Side-chain replacements in a minibinder against a heavy-metal-associated domain

The target was a heavy-metal-associated domain-containing protein from Pseudoflavonifractor, possibly a single domain of it. The site comprised a strand available for backbone pairing, the helix beside it and the adjoining face of the sheet.

Target sequence: MDSQHAYFSIANLNGTRGAAQIMQQLNTTPGVLSVQVSIRRQQVAVQYDASGIQQPQIRQKLSDMGYQSSTALSF

Starting minibinder, 81 residues: MNKKKKKIEVLISGVFNDDKGRNILPPKEVVFDASEKGARKALKEIMASVKNASPEQQKEFKKMVKKFLKEALEEVKEEED

The two are predicted to dock like this:
Amino acid sequence: MDSQHAYFSIANLNGTRGAAQIMQQLNTTPGVLSVQVSIRRQQVAVQYDASGIQQPQIRQKLSDMGYQSSTALSF
Amino acid sequence: MNKKKKKIEVLISGVFNDDKGRNILPPKEVVFDASEKGARKALKEIMASVKNASPEQQKEFKKMVKKFLKEALEEVKEEED
């Protein structure tokens, strides 16, 4: 397992309902290991297995749900 | 000012694979006080939700969640200035 982390800024995150939708959809995506969402920061953190999925596919999943996302810089 | 302490709201979930198959922690809303004590309490609550995951999966999840909560806390503290 090649665990990696990605952070995405979501321009149109719709509060708790939007965050739960993102988590439910990402949790059913093969290769995704965990998801954390900060509604206040409009940021999604995704832990994933890089041998099974990569960042462009995760970002495409967000886009399929209707979200505009960009890679966030981590601290 | 005699305002209530700020609260931080995050959603946490995880997917853990083991010998019994794929296990999903459904999205969990966690609200905690914007303080180190609040963040530690939130982390403890979150980790209780993944006790069925392997020790290695729990360790990696804890690392990521701990960092995520710390960053959210620090951002709120800076905004209060």
């Amino acid at each position: 397992m090649d665990s990696q982390h990605a952070y995405f800024s979501i321009a149109n995150l719709n509060g708790t309902r939007g965050a739960a939708q993102i988590m439910q959809q990402l949790n059913t995506t093969p290769g995704v290991l965990s998801v954390q969402v900060s509604i206040r920061r409009q940021q999604v953190a995704v832990q994933y297995d890089a041998s099974g999925i990569q960042q462009p596919q995760i970002r495409q999943k967000l886009s399929d749900m209707g979200y505009q996302s960009s890679t966030a810089l981590s601290f | 000012m005699n305002k209530k302490k700020k609260k931080i709201e995050v959603l946490i979930s995880g997917v853990f694979n083991d010998d019994k198959g794929r296990n999903i922690l459904p999205p969990k809303e966690v609200v905690f006080d914007a303080s180190e004590k609040g963040a530690r309490k939130a982390l403890k609550e979150i980790m209780a939700s993944v006790k069925n995951a392997s020790p290695e999966q729990q360790k990696e999840f804890k690392k990521m969640v701990k960092k995520f909560l710390k960053e959210a806390l620090e951002e709120v503290k800076e905004e209060e200035d």

All structures and binding outcomes described here were computed predictions; none was measured.

At the start, the binder's first strand formed backbone hydrogen bonds from Leu11 and Ser13 to target Val37 and Val35, and Val15, in the following loop, continued the pairing to target Leu33. The binder's second helix laid Phe61, Met64 and Phe68 across the sheet, while its glutamates formed salt bridges with target Arg40 and Arg41. Every replacement below was made in the binder, and each design was built on and compared with the running best.

(1) Leu11Met/Gly14Ala was predicted to strengthen binding and became the running best. Met11 kept the backbone bond to target Val37 and the contacts with Ala19, Ala20 and Met23 of the target helix, but lost Ile39. In the loop, Ala14 rested against target Ser34, which glycine had only grazed. A flexible hydrophobic chain and an added methyl group may each have improved the fit, but their effects were not separated.

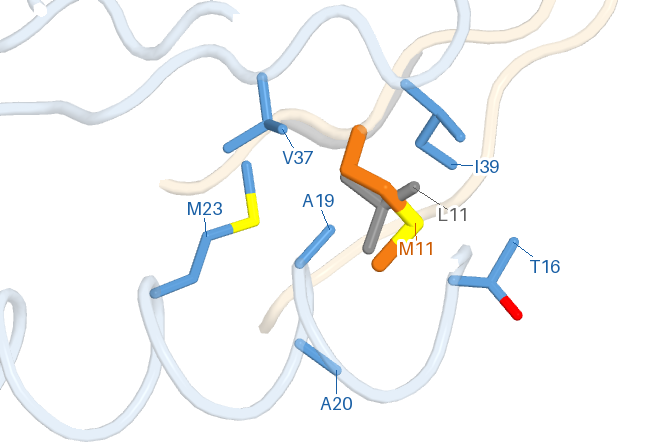
Leu11Met, with the old side chain in gray, the new one in orange and target residues, including Ala19, Ala20, Met23 and Ile39, in blue. Only one of the repeated predictions is pictured each time, with dashes for its possible hydrogen bonds; the text counts only contacts that most of the models share.

(2) Val76Trp underperformed in silico and was dropped. Both side chains, late in the second helix, lay against target Arg40. The much larger indole thus found no new partner, although the contacts did not show why it did worse.

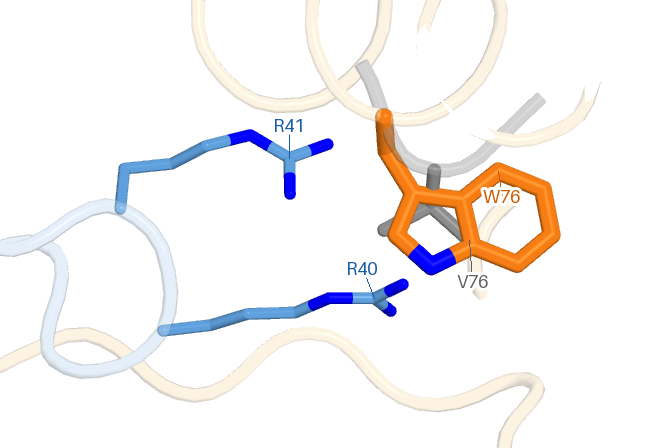
Val76Trp beside target Arg40 and Arg41.

(3) With Ala72Gln the modelled interface improved, and the replacement was kept. Alanine, in the second helix, had only brushed target Arg41, whereas glutamine hydrogen-bonded to target Ser38. Its longer, polar side chain probably suited a hydroxyl that alanine could not engage. Elsewhere, binder Glu71 gained a hydrogen bond to target Tyr7, and Met11 lost contact with target Ala19.

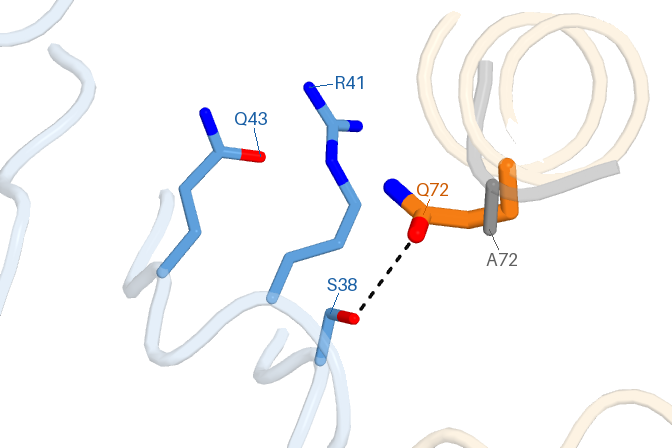
Ala72Gln with target Ser38, Arg41 and Gln43.

(4) Predicted binding was weaker for Val15Ile/Pro27Gly, so the running best stood. Ile15 retained the backbone bond to target Leu33 and added packing there, but Gly27 gave up most of proline's contact with target Met23. Despite some gains elsewhere, binder Phe68 lost target Ala45, and Glu71 its bond to target Tyr7. Removing a hydrophobic ring from the loop may have been the cost, though this was not tested alone.

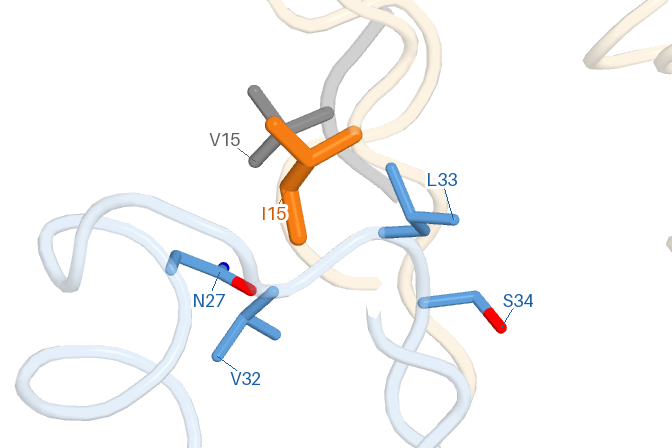
Val15Ile near target Asn27, Val32, Leu33 and Ser34.

(5) Val15Pro was expected to hurt binding and was not adopted. Proline touched target Leu33 and Ser34 as well as Asn27, but the backbone hydrogen bond to Leu33 disappeared. Proline has no amide hydrogen to donate, and in this setting the extra packing apparently did not compensate.

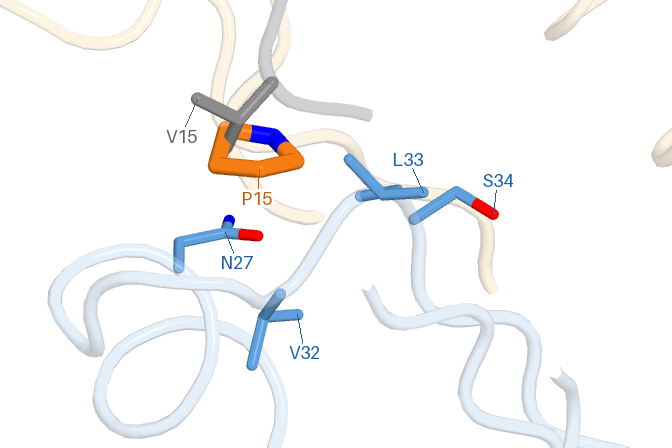
Val15Pro alongside target Asn27, Val32, Leu33 and Ser34.

(6) Ser13Ile/Glu60Ser/Lys67Ile/Gln72Thr was predicted to weaken binding greatly and was discarded. The binder could not be placed reliably, leaving no new contacts to interpret. Previously, Ser13 had hydrogen-bonded to target Asn27 and Gln72 to target Ser38, while Glu60 and Lys67 had been peripheral. A branched residue crowding the paired strand was one plausible cause, and the loss of glutamine's reach another.

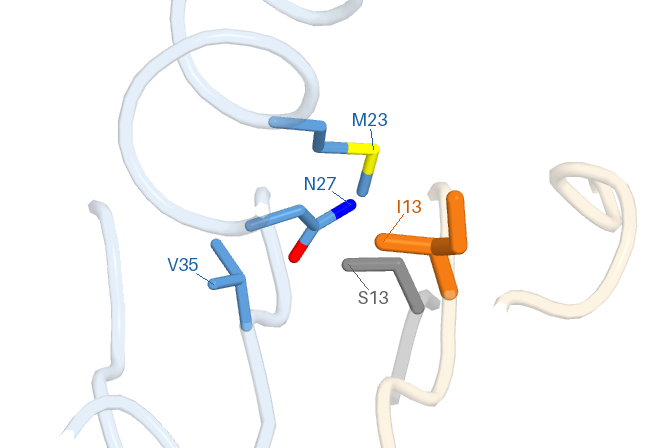
Ser13Ile with target Met23, Asn27 and Val35.

(7) Ser13Arg/Glu71Val underperformed severely in silico, leaving the running best unchanged. No dependable binding arrangement emerged. Valine could not reproduce the hydrogen bond from Glu71 to target Tyr7, and arginine put a long, charged chain where the binder strand paired with target Val35. Together with design 6, this suggested little room at position 13, although neither design isolated that replacement.

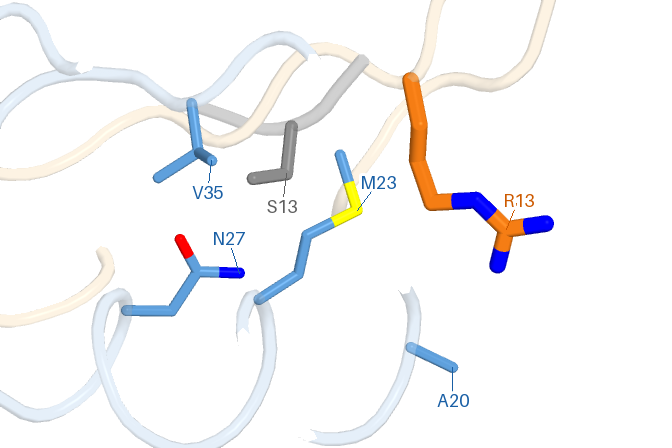
Ser13Arg, laid onto the earlier design's pose, with target Ala20, Met23, Asn27 and Val35.

(8) With Phe68Leu the modelled interface deteriorated sharply, and phenylalanine was retained. Its ring had extended from the second helix across target Gln36, Val37, Ser38 and Ala45. Leucine reached only Gln36 and Phe75 of the target, and binder Glu71 lost its bond to target Tyr7. Hydrophobicity alone seemed insufficient on this part of the sheet, which a broad, flat ring covered better.

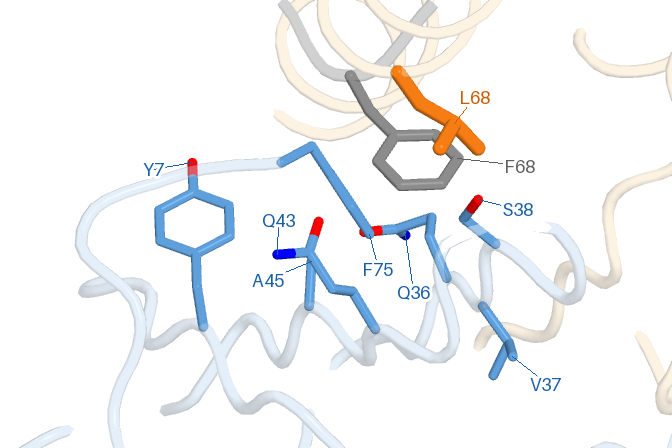
Phe68Leu among target Gln36, Val37, Ser38, Ala45 and Phe75.

(9) Phe68Lys gave far weaker predicted binding and was also set aside. The binder's position on the target became uncertain. Lysine removed the aromatic surface and would have brought a charge into a closely packed patch, which probably explained the result.

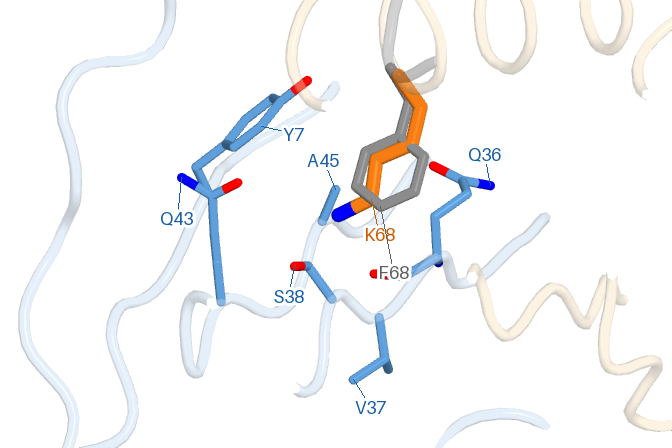
Phe68Lys, superimposed on the earlier design's pose, with target Gln36, Val37, Ser38 and Ala45.

(10) Ile12Val/Ser13Gly/Val15Pro/Met64Ala outperformed the running best in silico and replaced it. Val12 still lay against target Gln36, and Gly13 kept the backbone bond to target Val35 while giving up serine's bond to Asn27. Pro15 again lacked the bond to target Leu33, and Ala64 kept target Gln47 but lost His5. Binder Glu60 gained a backbone hydrogen bond to target Gln47, Gln72 bonded to target Gln43, and Met11 regained target Ala19. Smaller side chains may have let the binder settle more closely. Proline, unfavorable alone, was at least tolerated in this combination.

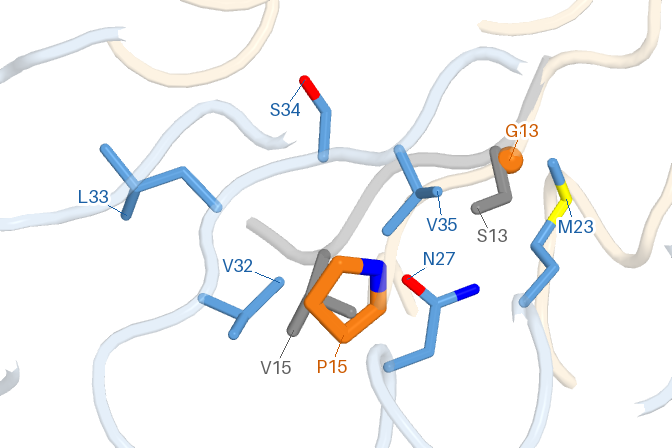
Ser13Gly and Val15Pro with target Met23, Asn27, Leu33, Ser34 and Val35.

(11) Pro27Met was expected to help binding and was carried forward. From its loop, methionine preserved proline's contacts with target Ala20 and Met23 and extended to Gln24, suggesting that a longer hydrophobic chain covered this helix face better. Binder Glu9 also gained a backbone bond to target Ile39 and a salt bridge with target Arg40, and Ala14 gained a backbone hydrogen bond to target Asn27.

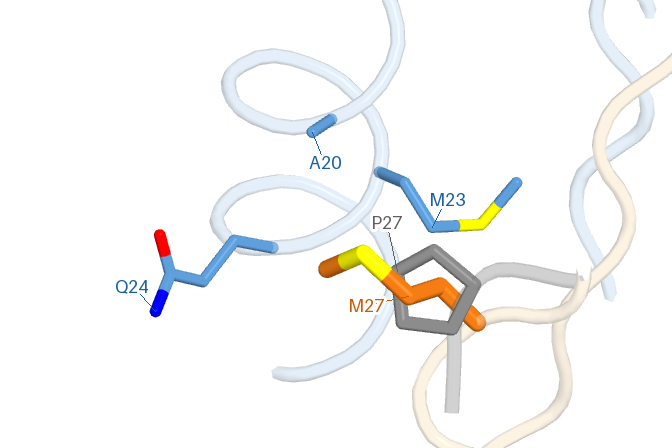
Pro27Met beside target Ala20, Met23 and Gln24.

(12) Ala14Tyr was predicted to weaken binding substantially, so alanine stayed. Tyrosine lost both the packing against target Ser34 and the backbone bond to target Asn27, merely skimming Asn27 and Leu33. Binder Leu25 also lost its bond to that asparagine, and Glu9 its salt bridge with target Arg40. The ring was probably too large for this close-fitting loop.

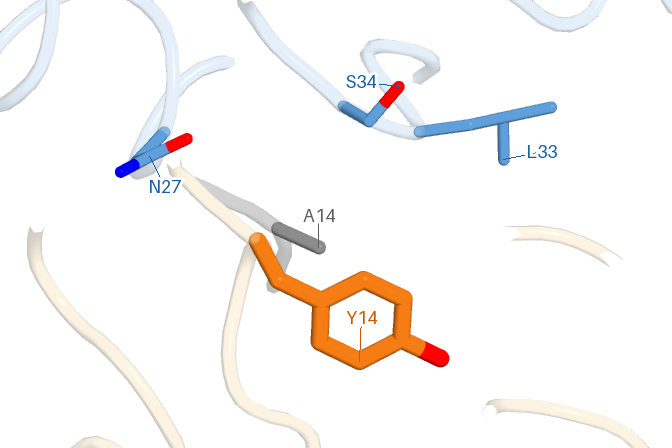
Ala14Tyr near target Asn27, Leu33 and Ser34.

(13) For Glu29Asp/Glu75Ser, predicted binding was much weaker, and neither replacement was kept. Binder Glu75 had formed a salt bridge with target Arg41, bonded to Gln43 and touched the target's Phe75; serine kept only packing and a hydrogen bond with Arg41. On the second strand, Asp29 no longer reached target Ile39, and binder Glu9 lost its links to target Ile39 and Arg40. Both replacements shortened a side chain, and either could have loosened this end of the interface.

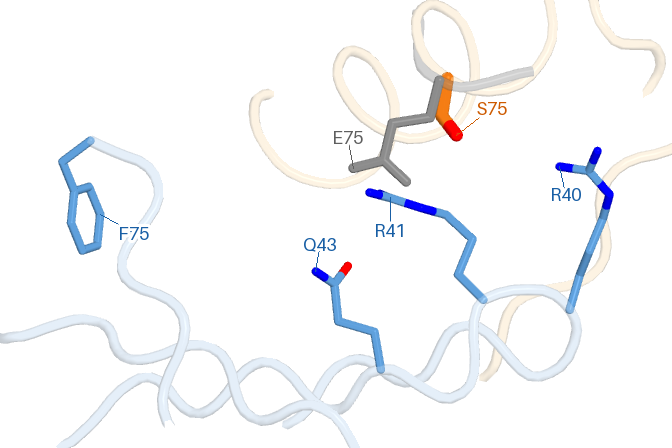
Glu75Ser with target Arg40, Arg41, Gln43 and Phe75.

(14) Glu60Arg/Val76Ala/Glu80Ala, all in the second helix, improved the modelled interface and became the running best. Arg60 lay against target Met1, whereas glutamate had only grazed target Ser3 and Gln47. Position 76 remained marginal, position 80 had no lasting contact, and binder Glu71 gained packing with target Phe75. Arginine's reach or alanine's preference for helices might have contributed.

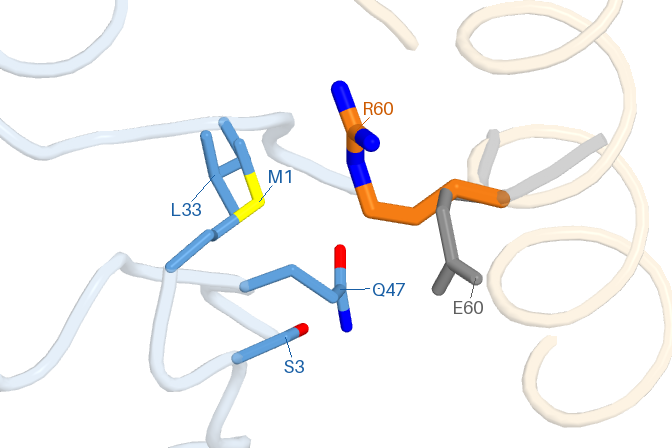
Glu60Arg among target Met1, Ser3, Leu33 and Gln47.

(15) Phe16Tyr/Lys67Met underperformed by a wide margin in silico and was dropped. Met67 exchanged lysine's hydrogen bond to target Tyr7 for contact with target His5. In the loop, Tyr16 lost phenylalanine's faint contact with target Leu33, and binder Ala14 and Leu25 lost their backbone bonds to target Asn27. Either the missing amine or a disturbed loop could have been responsible.

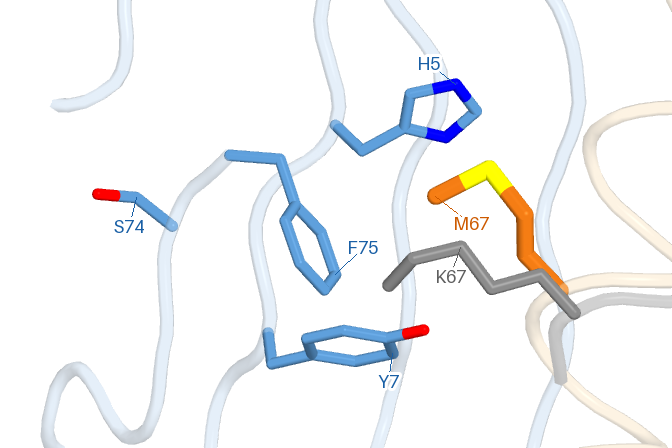
Lys67Met with target His5, Tyr7, Ser74 and Phe75.

(16) Ala64Leu/Phe68Gln was expected to hurt binding severely and was rejected. The complex could not be modelled with confidence. Losing the ring that covered target Gln36, Val37, Ser38, Ala45 and Phe75 was the likely cause, given designs 8 and 9, but added bulk at binder position 64, a helical turn away, could also have mattered.

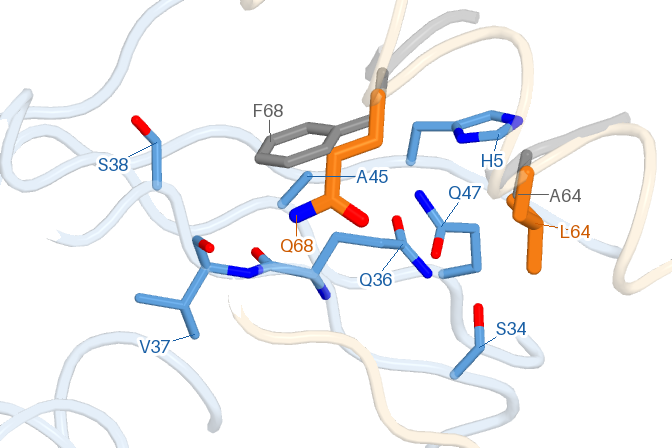
Phe68Gln and Ala64Leu, laid onto the earlier design's pose, with target His5, Gln36, Ser38, Ala45 and Gln47.

(17) Asn52Lys/Asp81Asn was predicted to strengthen binding and was kept. Neither loop position made lasting contact with the target before or after. The pair made the binder's net charge more positive, but the contacts did not explain the gain.

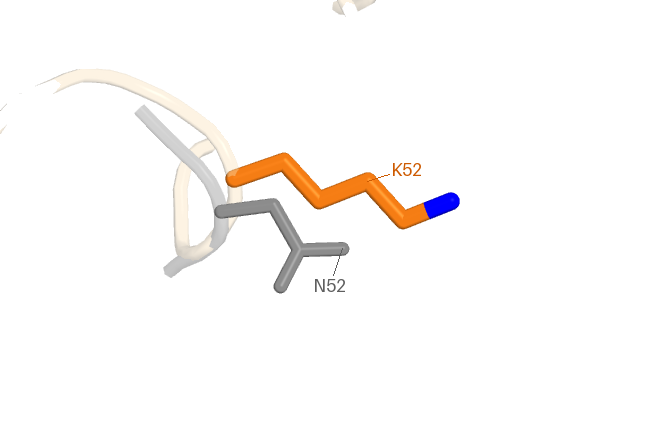
Asn52Lys, with no target residue close enough to be drawn.

Design 17 was the overall best, with a confidently modelled interface and far stronger predicted binding than the starting design. It combined the replacements of designs 1, 3, 10, 11, 14 and 17.

Final sequence: MNKKKKKIEVMVGAPFNDDKGRNILPMKEVVFDASEKGARKALKEIMASVKKASPEQQKRFKKAVKKFLKEQLEEAKEEAN

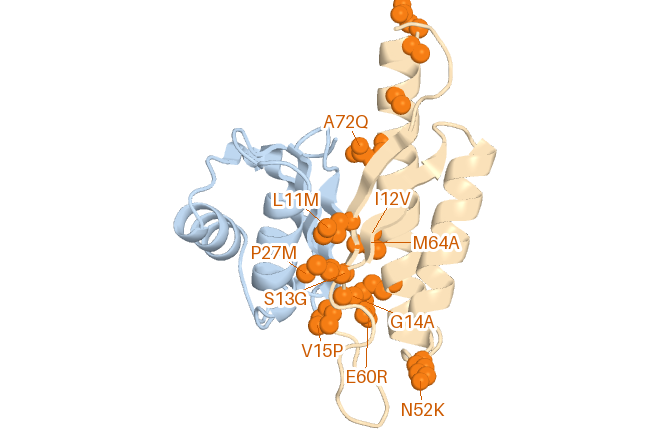
The whole final complex, with the target in pale blue, the binder in pale orange and side chains that differ from the start as orange spheres.

Against this target, the predictions favored a binder strand paired through the backbone at positions 9, 11 and 13 with target Ile39, Val37 and Val35. Small residues suited positions 13 and 14, with the nearby loop backbone bonding to target Asn27. Flexible hydrophobic side chains suited the target helix around Ala20 and Met23, as shown for methionine at binder position 27 and suggested at 11.

On the sheet, the predictions favored phenylalanine at binder position 68 and glutamine at 72, within reach of target Ser38 and Gln43. Evidence from combined replacements also supported a small residue at 64, lysine at 67 facing target Tyr7, and glutamates at 29 and 75 facing target Ile39 and Arg41. The changes to avoid were loss of the ring at 68 and large aromatic residues at 14 or 76 and, less certainly, bulk at 13, glycine at 27 and shorter side chains at 29 and 75.